Nanobody substitutions against a carboxyltransferase domain-containing protein

An arginine, long and positively charged, projects from a helix beside an otherwise largely hydrophobic patch. This was the site occupied by a nanobody on its target, a carboxyltransferase domain-containing protein from Gammaproteobacteria. All structures and binding outcomes described here were computed, not measured.

Target sequence: MKPRIEVVAIDCLMLRLFDDIAESNMPWMLAASERLRASFAGQLIDLVPSYTTLMVHYDLLALSPAQARELINQALTGLQP

Starting nanobody: EVQLVESGGGTVQPGGSLRLSCEVSGTGFRLELMGWDRQAPGKQRELVATISSEGTIYYADSVKGRFAISRDKDKNTVYLEMNNLKPEDTAVYYCDVLYKEGGAIVLGDSWGQGTQVTVSS

In silico complex, binder last:
Amino acid sequence: MKPRIEVVAIDCLMLRLFDDIAESNMPWMLAASERLRASFAGQLIDLVPSYTTLMVHYDLLALSPAQARELINQALTGLQP
Amino acid sequence: EVQLVESGGGTVQPGGSLRLSCEVSGTGFRLELMGWDRQAPGKQRELVATISSEGTIYYADSVKGRFAISRDKDKNTVYLEMNNLKPEDTAVYYCDVLYKEGGAIVLGDSWGQGTQVTVSS
Repeated sequence: MKPRIEVVAIDCLMLRLFDDIAESNMPWMLAASERLRASFAGQLIDLVPSYTTLMVHYDLLALSPAQARELINQALTGLQP
Repeated sequence: EVQLVESGGGTVQPGGSLRLSCEVSGTGFRLELMGWDRQAPGKQRELVATISSEGTIYYADSVKGRFAISRDKDKNTVYLEMNNLKPEDTAVYYCDVLYKEGGAIVLGDSWGQGTQVTVSS
């Protein structure tokens, strides 16, 4: 897993965990989702998972884009499936 | 890797104006989001304004109508024009960027030392 972040909008970052779709991704996607919801807590507007990506829509009233990136980085630290 | 240098802070009277600059230097990078945070003594760091590479702008409600963010794409520099300054605007102002190297947003820490803005009567 080599996570990458892409800017989708001023308040929305896309986290790409995998390049290819595989059933083995599911435990990682679920674990990452749980960690992101915990890390962002009430500052998360929406979290939209897909097969290889997680779209993170966050509250600019509470978090700057750099703070959101850091919360993503923290959520991935020590991640287990 | 990049370095950020904030400048333009100072001490002004209420109602005064200041212009902050953040110069981002380095090679092989492209800025995606740029902005300004501030932190007053004893308070949490808060977003002031942000601008995307495509020109979308956000302002905190407390500064809307008084502050203007802009960028110079050729110089990799972001500006904050601050007008009608109030004592509540007193804080250290930090440049805040997301940038790419090799097609991906860099995940490591990158910040400047900040620039002090003091508004006092």

Residues are numbered sequentially along each chain, without an antibody numbering scheme. On the target, the site comprised a strand carrying Arg4, Ile5 and Val7, nearby Ile10 and Leu13, a loop with Leu60 and Ser64, and the helix bearing Pro65, Ala66 and Arg69. Each candidate was made from the current lead, initially the starting nanobody, and compared with it.

1. T50A and S52G, both in CDR2, gave a poorer predicted binder. The nanobody's Thr50 had rested against target Ile10, which Ser52 only grazed. The candidate could not be placed on the target with confidence, so there were no new contacts to interpret. Trimming both side chains may have removed support around Ile10 or loosened the loop.

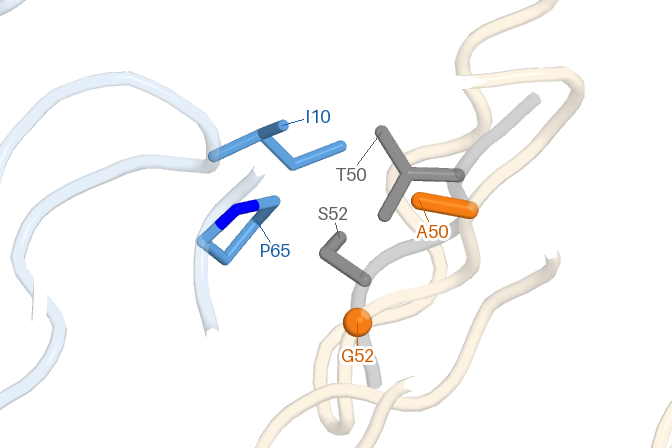
T50A and S52G near target Ile10 and Pro65, with old side chains in gray, new ones in orange and target residues in blue. Only one of the repeated predictions is pictured each time, with dashes for its possible hydrogen bonds; the text counts only contacts that most of the models share.

2. With Y58M in CDR2 and L98I in CDR3, predicted binding was essentially unchanged. Methionine took over the tyrosine's contact with target Leu60. Isoleucine stayed against target Pro65 and Ala66 but lost the leucine's reach to Arg69, while binder Thr50 picked up Pro65 and Ile105 picked up Glu6. These exchanges of one nonpolar surface for another apparently balanced out, and neither was kept.

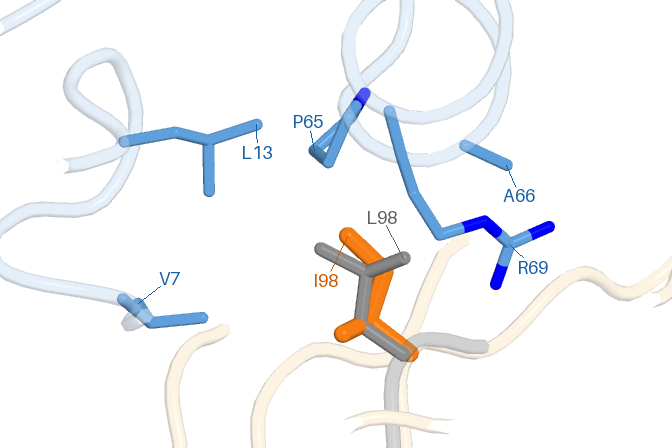
L98I with target Val7, Leu13, Pro65, Ala66 and Arg69.

3. The CDR3 pair D96S and V106D produced a far better predicted binder. Binder Val106 had scarcely reached target Arg69, whereas Asp106 formed a salt bridge with it, lay against Arg4 and hydrogen-bonded to the Ile5 backbone. Ser96 gave up the aspartate's hydrogen bond to target Ser64, but framework Asp37 supplied one instead. An acid between two arginines made good chemical sense, as might removing a charge beside target Ala66, though the two effects could not be separated. This candidate became the current lead.

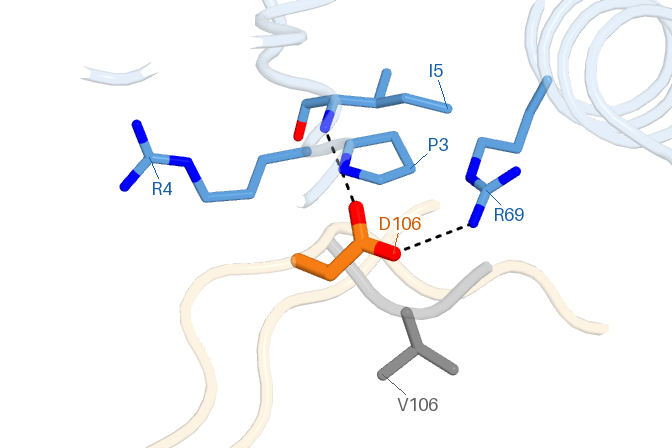
V106D with target Pro3, Arg4, Ile5 and Arg69, the old binder superimposed on the new pose.

4. Combining E32Q in CDR1 with L98F in CDR3 was predicted to be strongly deleterious. Gln32 touched target Val7 just as the glutamate had. Phe98 retained the leucine's contacts with target Pro65, Ala66 and Arg69 and added Val7. Elsewhere, binder Asp109 gained a salt bridge to Arg69, and Trp111 left target Gln67. The contacts offered little explanation for so large a drop, and both substitutions were discarded.

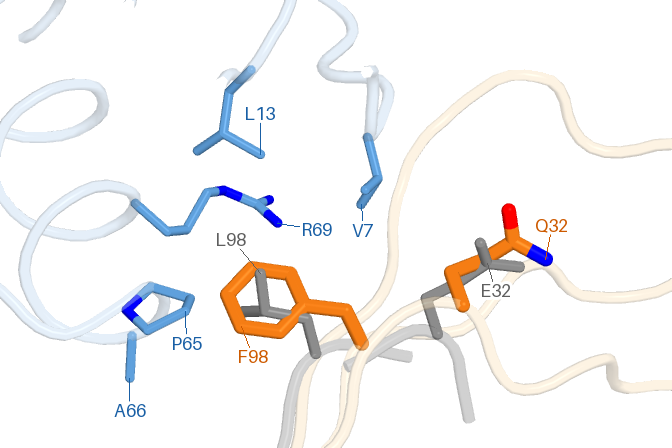
L98F and E32Q with target Val7, Leu13, Pro65, Ala66 and Arg69.

5. E32F in CDR1 and Y58V in CDR2 were together predicted to be neutral. Phe32 remained against target Val7, and Val58 kept target Leu60 while also meeting Ile10. Unless opposing effects cancelled, the acid at binder position 32 was dispensable here, and a small hydrophobic residue could stand in for the ring at 58. The current lead stayed as it was.

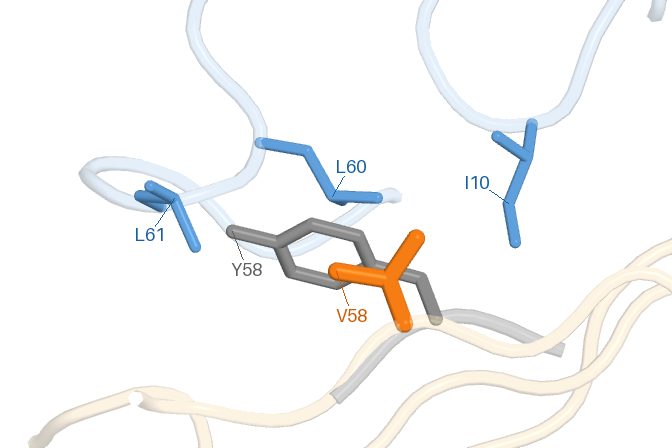
Y58V with target Ile10, Leu60 and Leu61.

6. Predicted binding was reduced by S96D and A104W, both in CDR3. The restored Asp96 pressed against target Ala66, which the serine had only brushed, and binder Asp37 lost its hydrogen bond to Ser64. Neither alanine nor tryptophan at 104 made lasting contact with the target. A carboxylate beside a methyl group gets little in return for shedding water, which may have contributed.

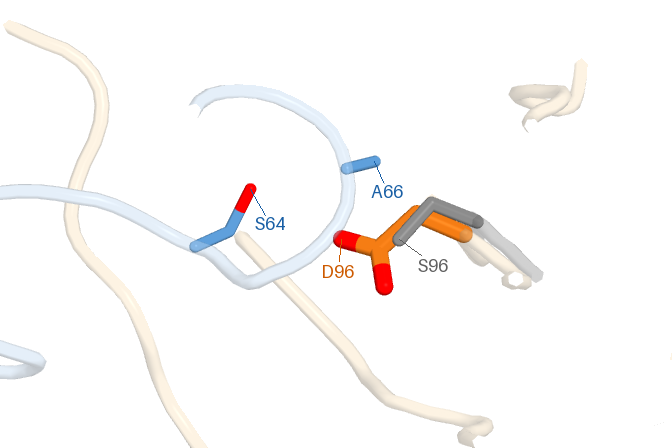
S96D with target Ser64 and Ala66.

7. S96D paired with K100R, also in CDR3, made a poorer predicted binder. Asp96 again sat against target Ala66. Arg100 hydrogen-bonded to the target's Ile5 backbone, where the lysine had made no consistent contact, yet this did not rescue the candidate. Two losses with different partners cast suspicion on Asp96. This time the Asp37 hydrogen bond survived, so its loss could not be the common cause.

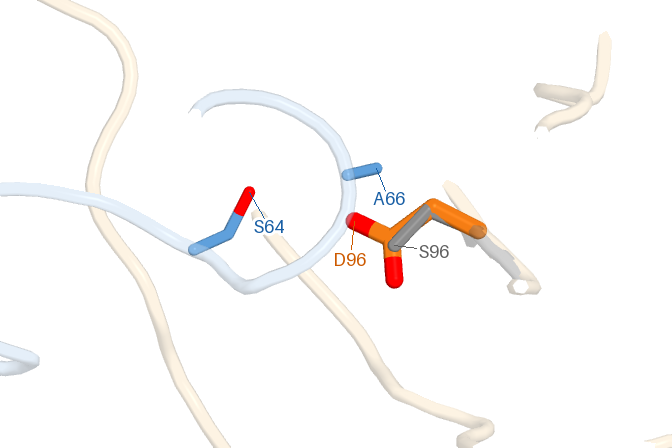
S96D beside target Ser64 and Ala66.

8. L31I in CDR1, together with L98F in CDR3, sharply reduced predicted binding, and no reliable pose emerged. Binder Leu31 had not engaged the target, while Leu98 had lain against Pro65, Ala66 and Arg69. A β-branched residue at 31 might have disturbed CDR1, or the ring at 98 might have fitted badly in these surroundings. Without a pose, the question stayed open.

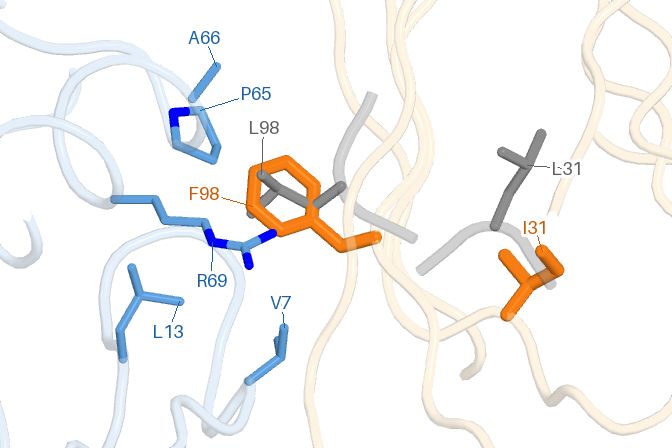
L98F and L31I with target Val7, Leu13, Pro65, Ala66 and Arg69.

9. I57T in CDR2 and S96T in CDR3 were predicted to be deleterious. Before and after, binder residue 57 only skimmed target Ile10, and residue 96 only skimmed Ala66, so the contacts did not account for the result. Both replacements tried for Ser96 were larger and both appeared in losing candidates, hinting at limited room, but neither was tested alone.

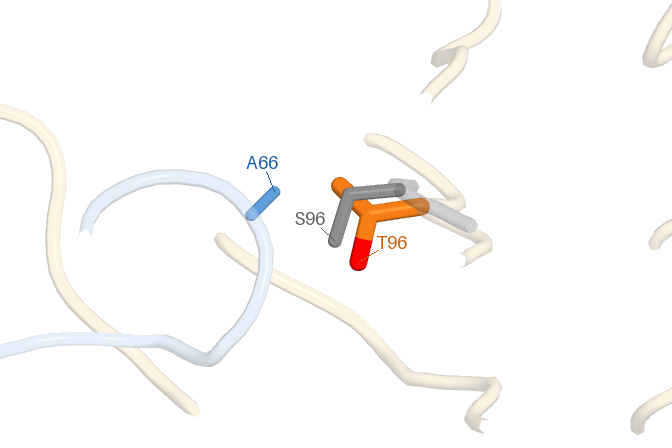
S96T with target Ala66.

10. T50Y in CDR2 with L98F in CDR3 yielded a better predicted binder. Thr50 had touched target Ile10; Tyr50 instead lay across Ser64 and Pro65, and binder Tyr58 took up Ile10. Phe98 added target Val7 to the leucine's Pro65, Ala66 and Arg69. Binder Asp109 was no longer close to the like-charged Glu70, though Asp106 lost its hydrogen bond to Ile5. Aromatic faces suit proline rings, and Pro65 now had both new rings against it. Since L98F had twice been part of a large predicted loss, its value probably depended on its partner. Both substitutions were carried forward.

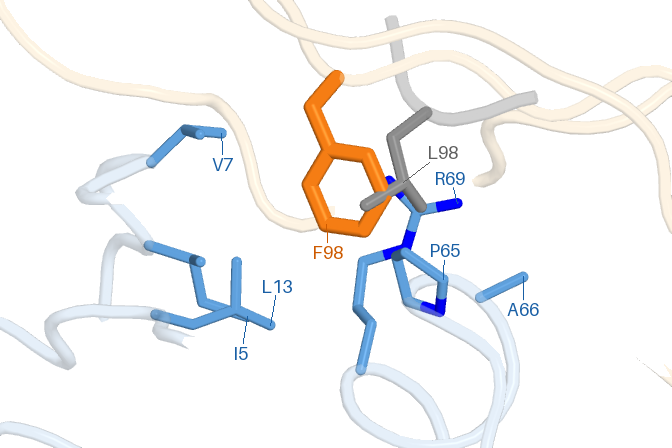
L98F with target Ile5, Val7, Leu13, Pro65, Ala66 and Arg69.

11. S52D in CDR2 and Y99A in CDR3 improved predicted binding. Asp52 was as marginal to target Ile10 as the serine had been, and residue 99 had no persistent target contact in either form. The new contact came elsewhere, between binder Leu107 and target Ile72. The benefit may have been indirect, through the way the loops settled. This candidate became the current lead.

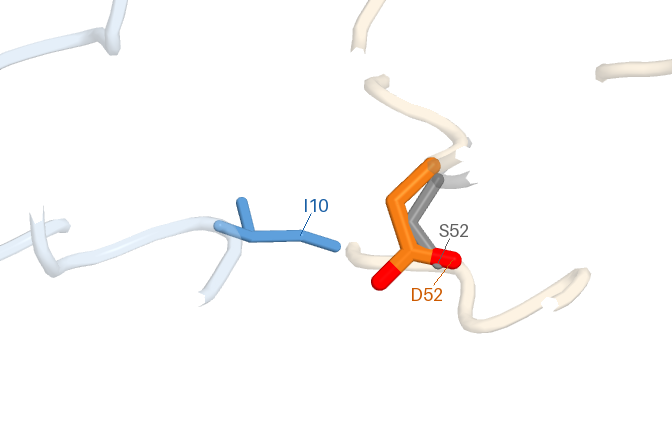
S52D with target Ile10.

12. The CDR3 substitutions F98W and I105T gave a much poorer predicted binder. In the current lead, Phe98 touched target Val7, Leu13, Pro65, Ala66 and Arg69, while Ile105 lay against Ile5 and shared a backbone hydrogen bond with it. Tryptophan reached Ile5 but left Ala66, and Thr105 disengaged altogether. Binder Tyr50, Thr56 and Leu107 also lost their contacts with Ser64, Ile10 and Ile72, respectively. An oversized ring, a more polar residue facing the strand, or both could have unseated the loop.

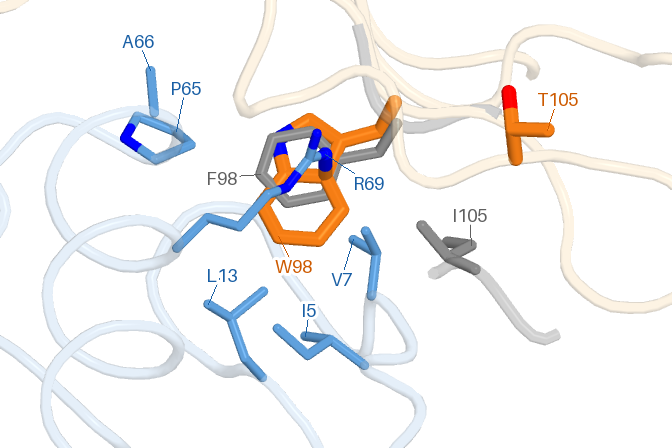
F98W and I105T with target Ile5, Val7, Leu13, Pro65, Ala66 and Arg69.

13. Predicted binding fell with Y58S in CDR2 and I105L in CDR3. Ser58 kept target Ile10 but lost Leu60, which methionine and valine had both retained in the neutral candidates. Leu105 touched target Ile5 and Glu6 without the isoleucine's backbone hydrogen bond, and binder Leu107 left Ile72. A new hydrogen bond from binder Ser96 to Arg69 did not compensate. Leu60 may need a nonpolar partner, and β-branched isoleucine may better hold the extended backbone that pairs with a strand.

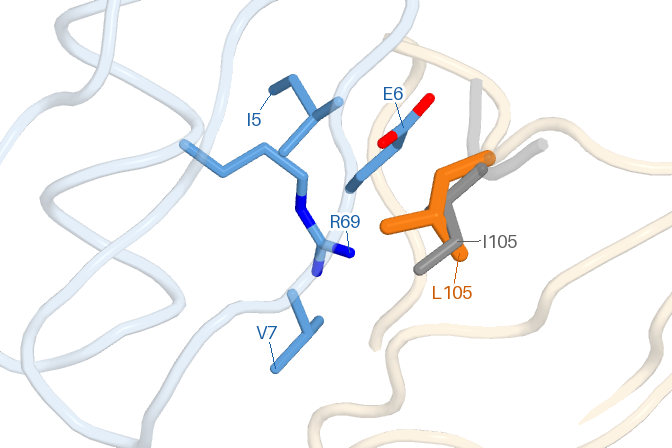
I105L with target Ile5, Glu6, Val7 and Arg69.

14. E32V in CDR1 and F98L in CDR3 were predicted to be highly deleterious. Val32 preserved the contact with target Val7. Leu98 held Val7 and Arg69 but did not reach Leu13, Pro65 or Ala66. Binder Leu33 and Thr56 came away from Ile10, and Tyr50 moved from Ser64 toward it. Leucine had served in earlier leads, but in this setting it seemed to underfill the space, although a cost from Val32 could not be excluded.

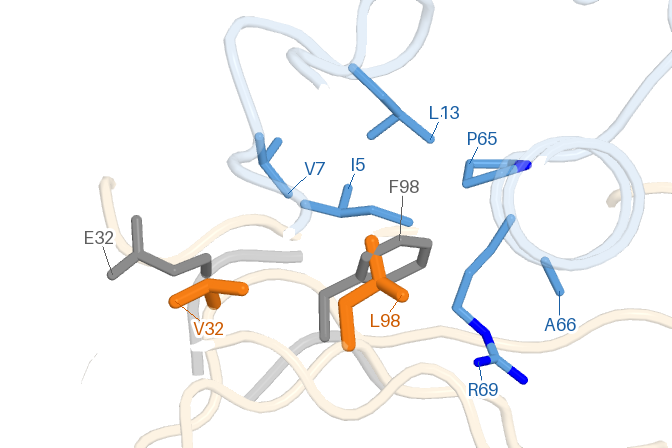
F98L and E32V with target Ile5, Val7, Leu13, Pro65, Ala66 and Arg69.

15. With I57L in CDR2 and V97P in CDR3, the candidate was a far poorer predicted binder. Leu57 lost the isoleucine's faint contact with target Ile10, while Pro97 kept the valine's backbone hydrogen bond to Arg69. The pose shifted, however, separating binder Tyr50 from Ser64, Thr56 from Ile10 and Tyr58 from Leu60. Proline restricts the backbone and lacks an amide hydrogen, so it may have distorted the base of CDR3.

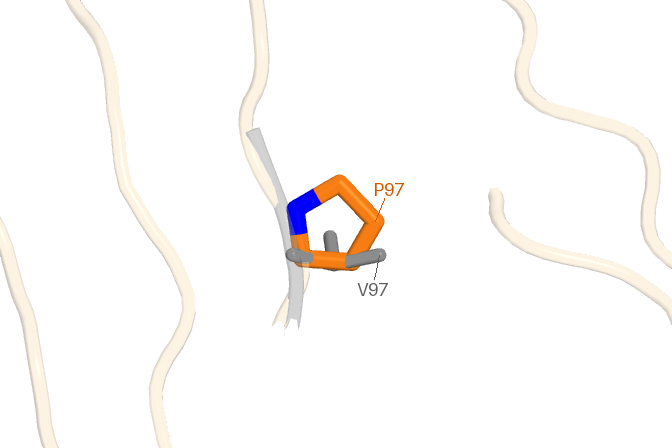
V97P, with no target residue near enough to be drawn.

16. D52L in CDR2 and F98S in CDR3 greatly reduced predicted binding. Leu52 made only glancing contact with target Val7 and Ile10. Ser98 hydrogen-bonded to target Arg69, as did Ser96, but all the packing of the phenyl ring was gone. Binder Leu33 and Thr56 again lost Ile10, and Tyr50 lost Ser64. Hydrogen bonds to the arginine were apparently a poor substitute for covering the hydrophobic surface beside it.

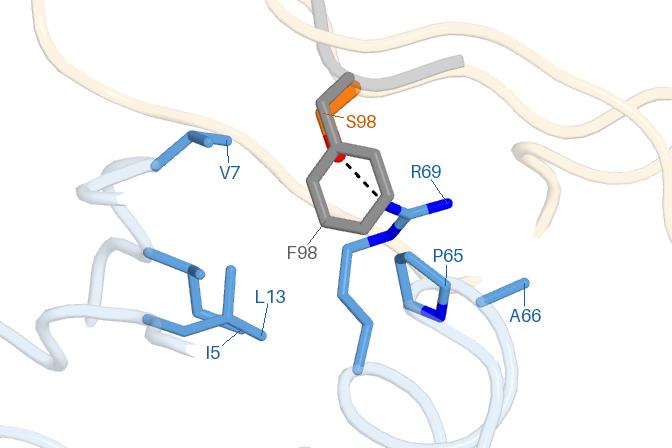
F98S with target Ile5, Val7, Leu13, Pro65, Ala66 and Arg69.

Candidate 11 was the best design overall, carrying T50Y, S52D, D96S, L98F, Y99A and V106D. It was a far better predicted binder than the starting nanobody, and its interface was modelled with confidence.

Final nanobody: EVQLVESGGGTVQPGGSLRLSCEVSGTGFRLELMGWDRQAPGKQRELVAYIDSEGTIYYADSVKGRFAISRDKDKNTVYLEMNNLKPEDTAVYYCSVFAKEGGAIDLGDSWGQGTQVTVSS

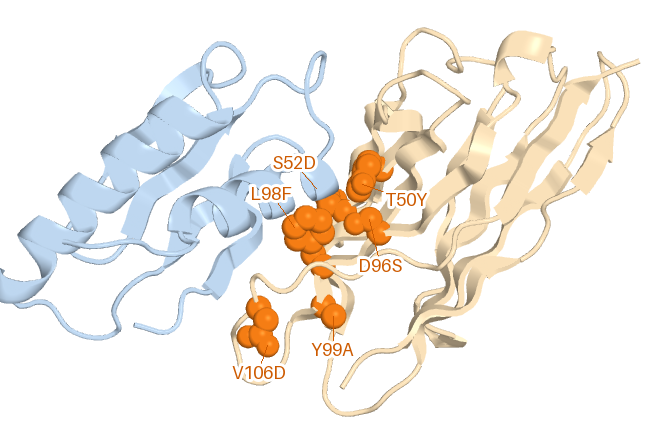
The final complex, with the target in pale blue, the binder in pale orange and side chains that differ from the start as orange spheres.

The predictions favored a binder that covered the target's nonpolar surface around Val7, Leu13, Pro65 and Ala66. Phenylalanine at binder position 98 did this best when accompanied by tyrosine at 50, over Ser64 and Pro65. Binder Leu33, Thr56 and Tyr58 covered Ile10, and position 58 appeared to need a hydrophobic side chain for Leu60. Along the target strand, the favored arrangement was Ile105 paired with Ile5, and Leu107 reaching across to Ile72.

Among polar residues, the predictions favored a small serine at 96, with framework Asp37 bonding to target Ser64, and aspartate at 106. The latter arrived with a salt bridge to Arg69, although that was not among the final contacts, where the arginine met Phe98 and the Val97 backbone. Asp52 and Ala99 were favored as a pair, without a clear structural reason.

The substitutions to avoid, with the caution that all were tested in pairs, were aspartate or threonine at 96, proline at 97, serine at 58, threonine or leucine at 105, and tryptophan, leucine or serine at 98 once the two aromatic rings were in place. Extra hydrogen bonds were not predicted to make up for lost hydrophobic fit.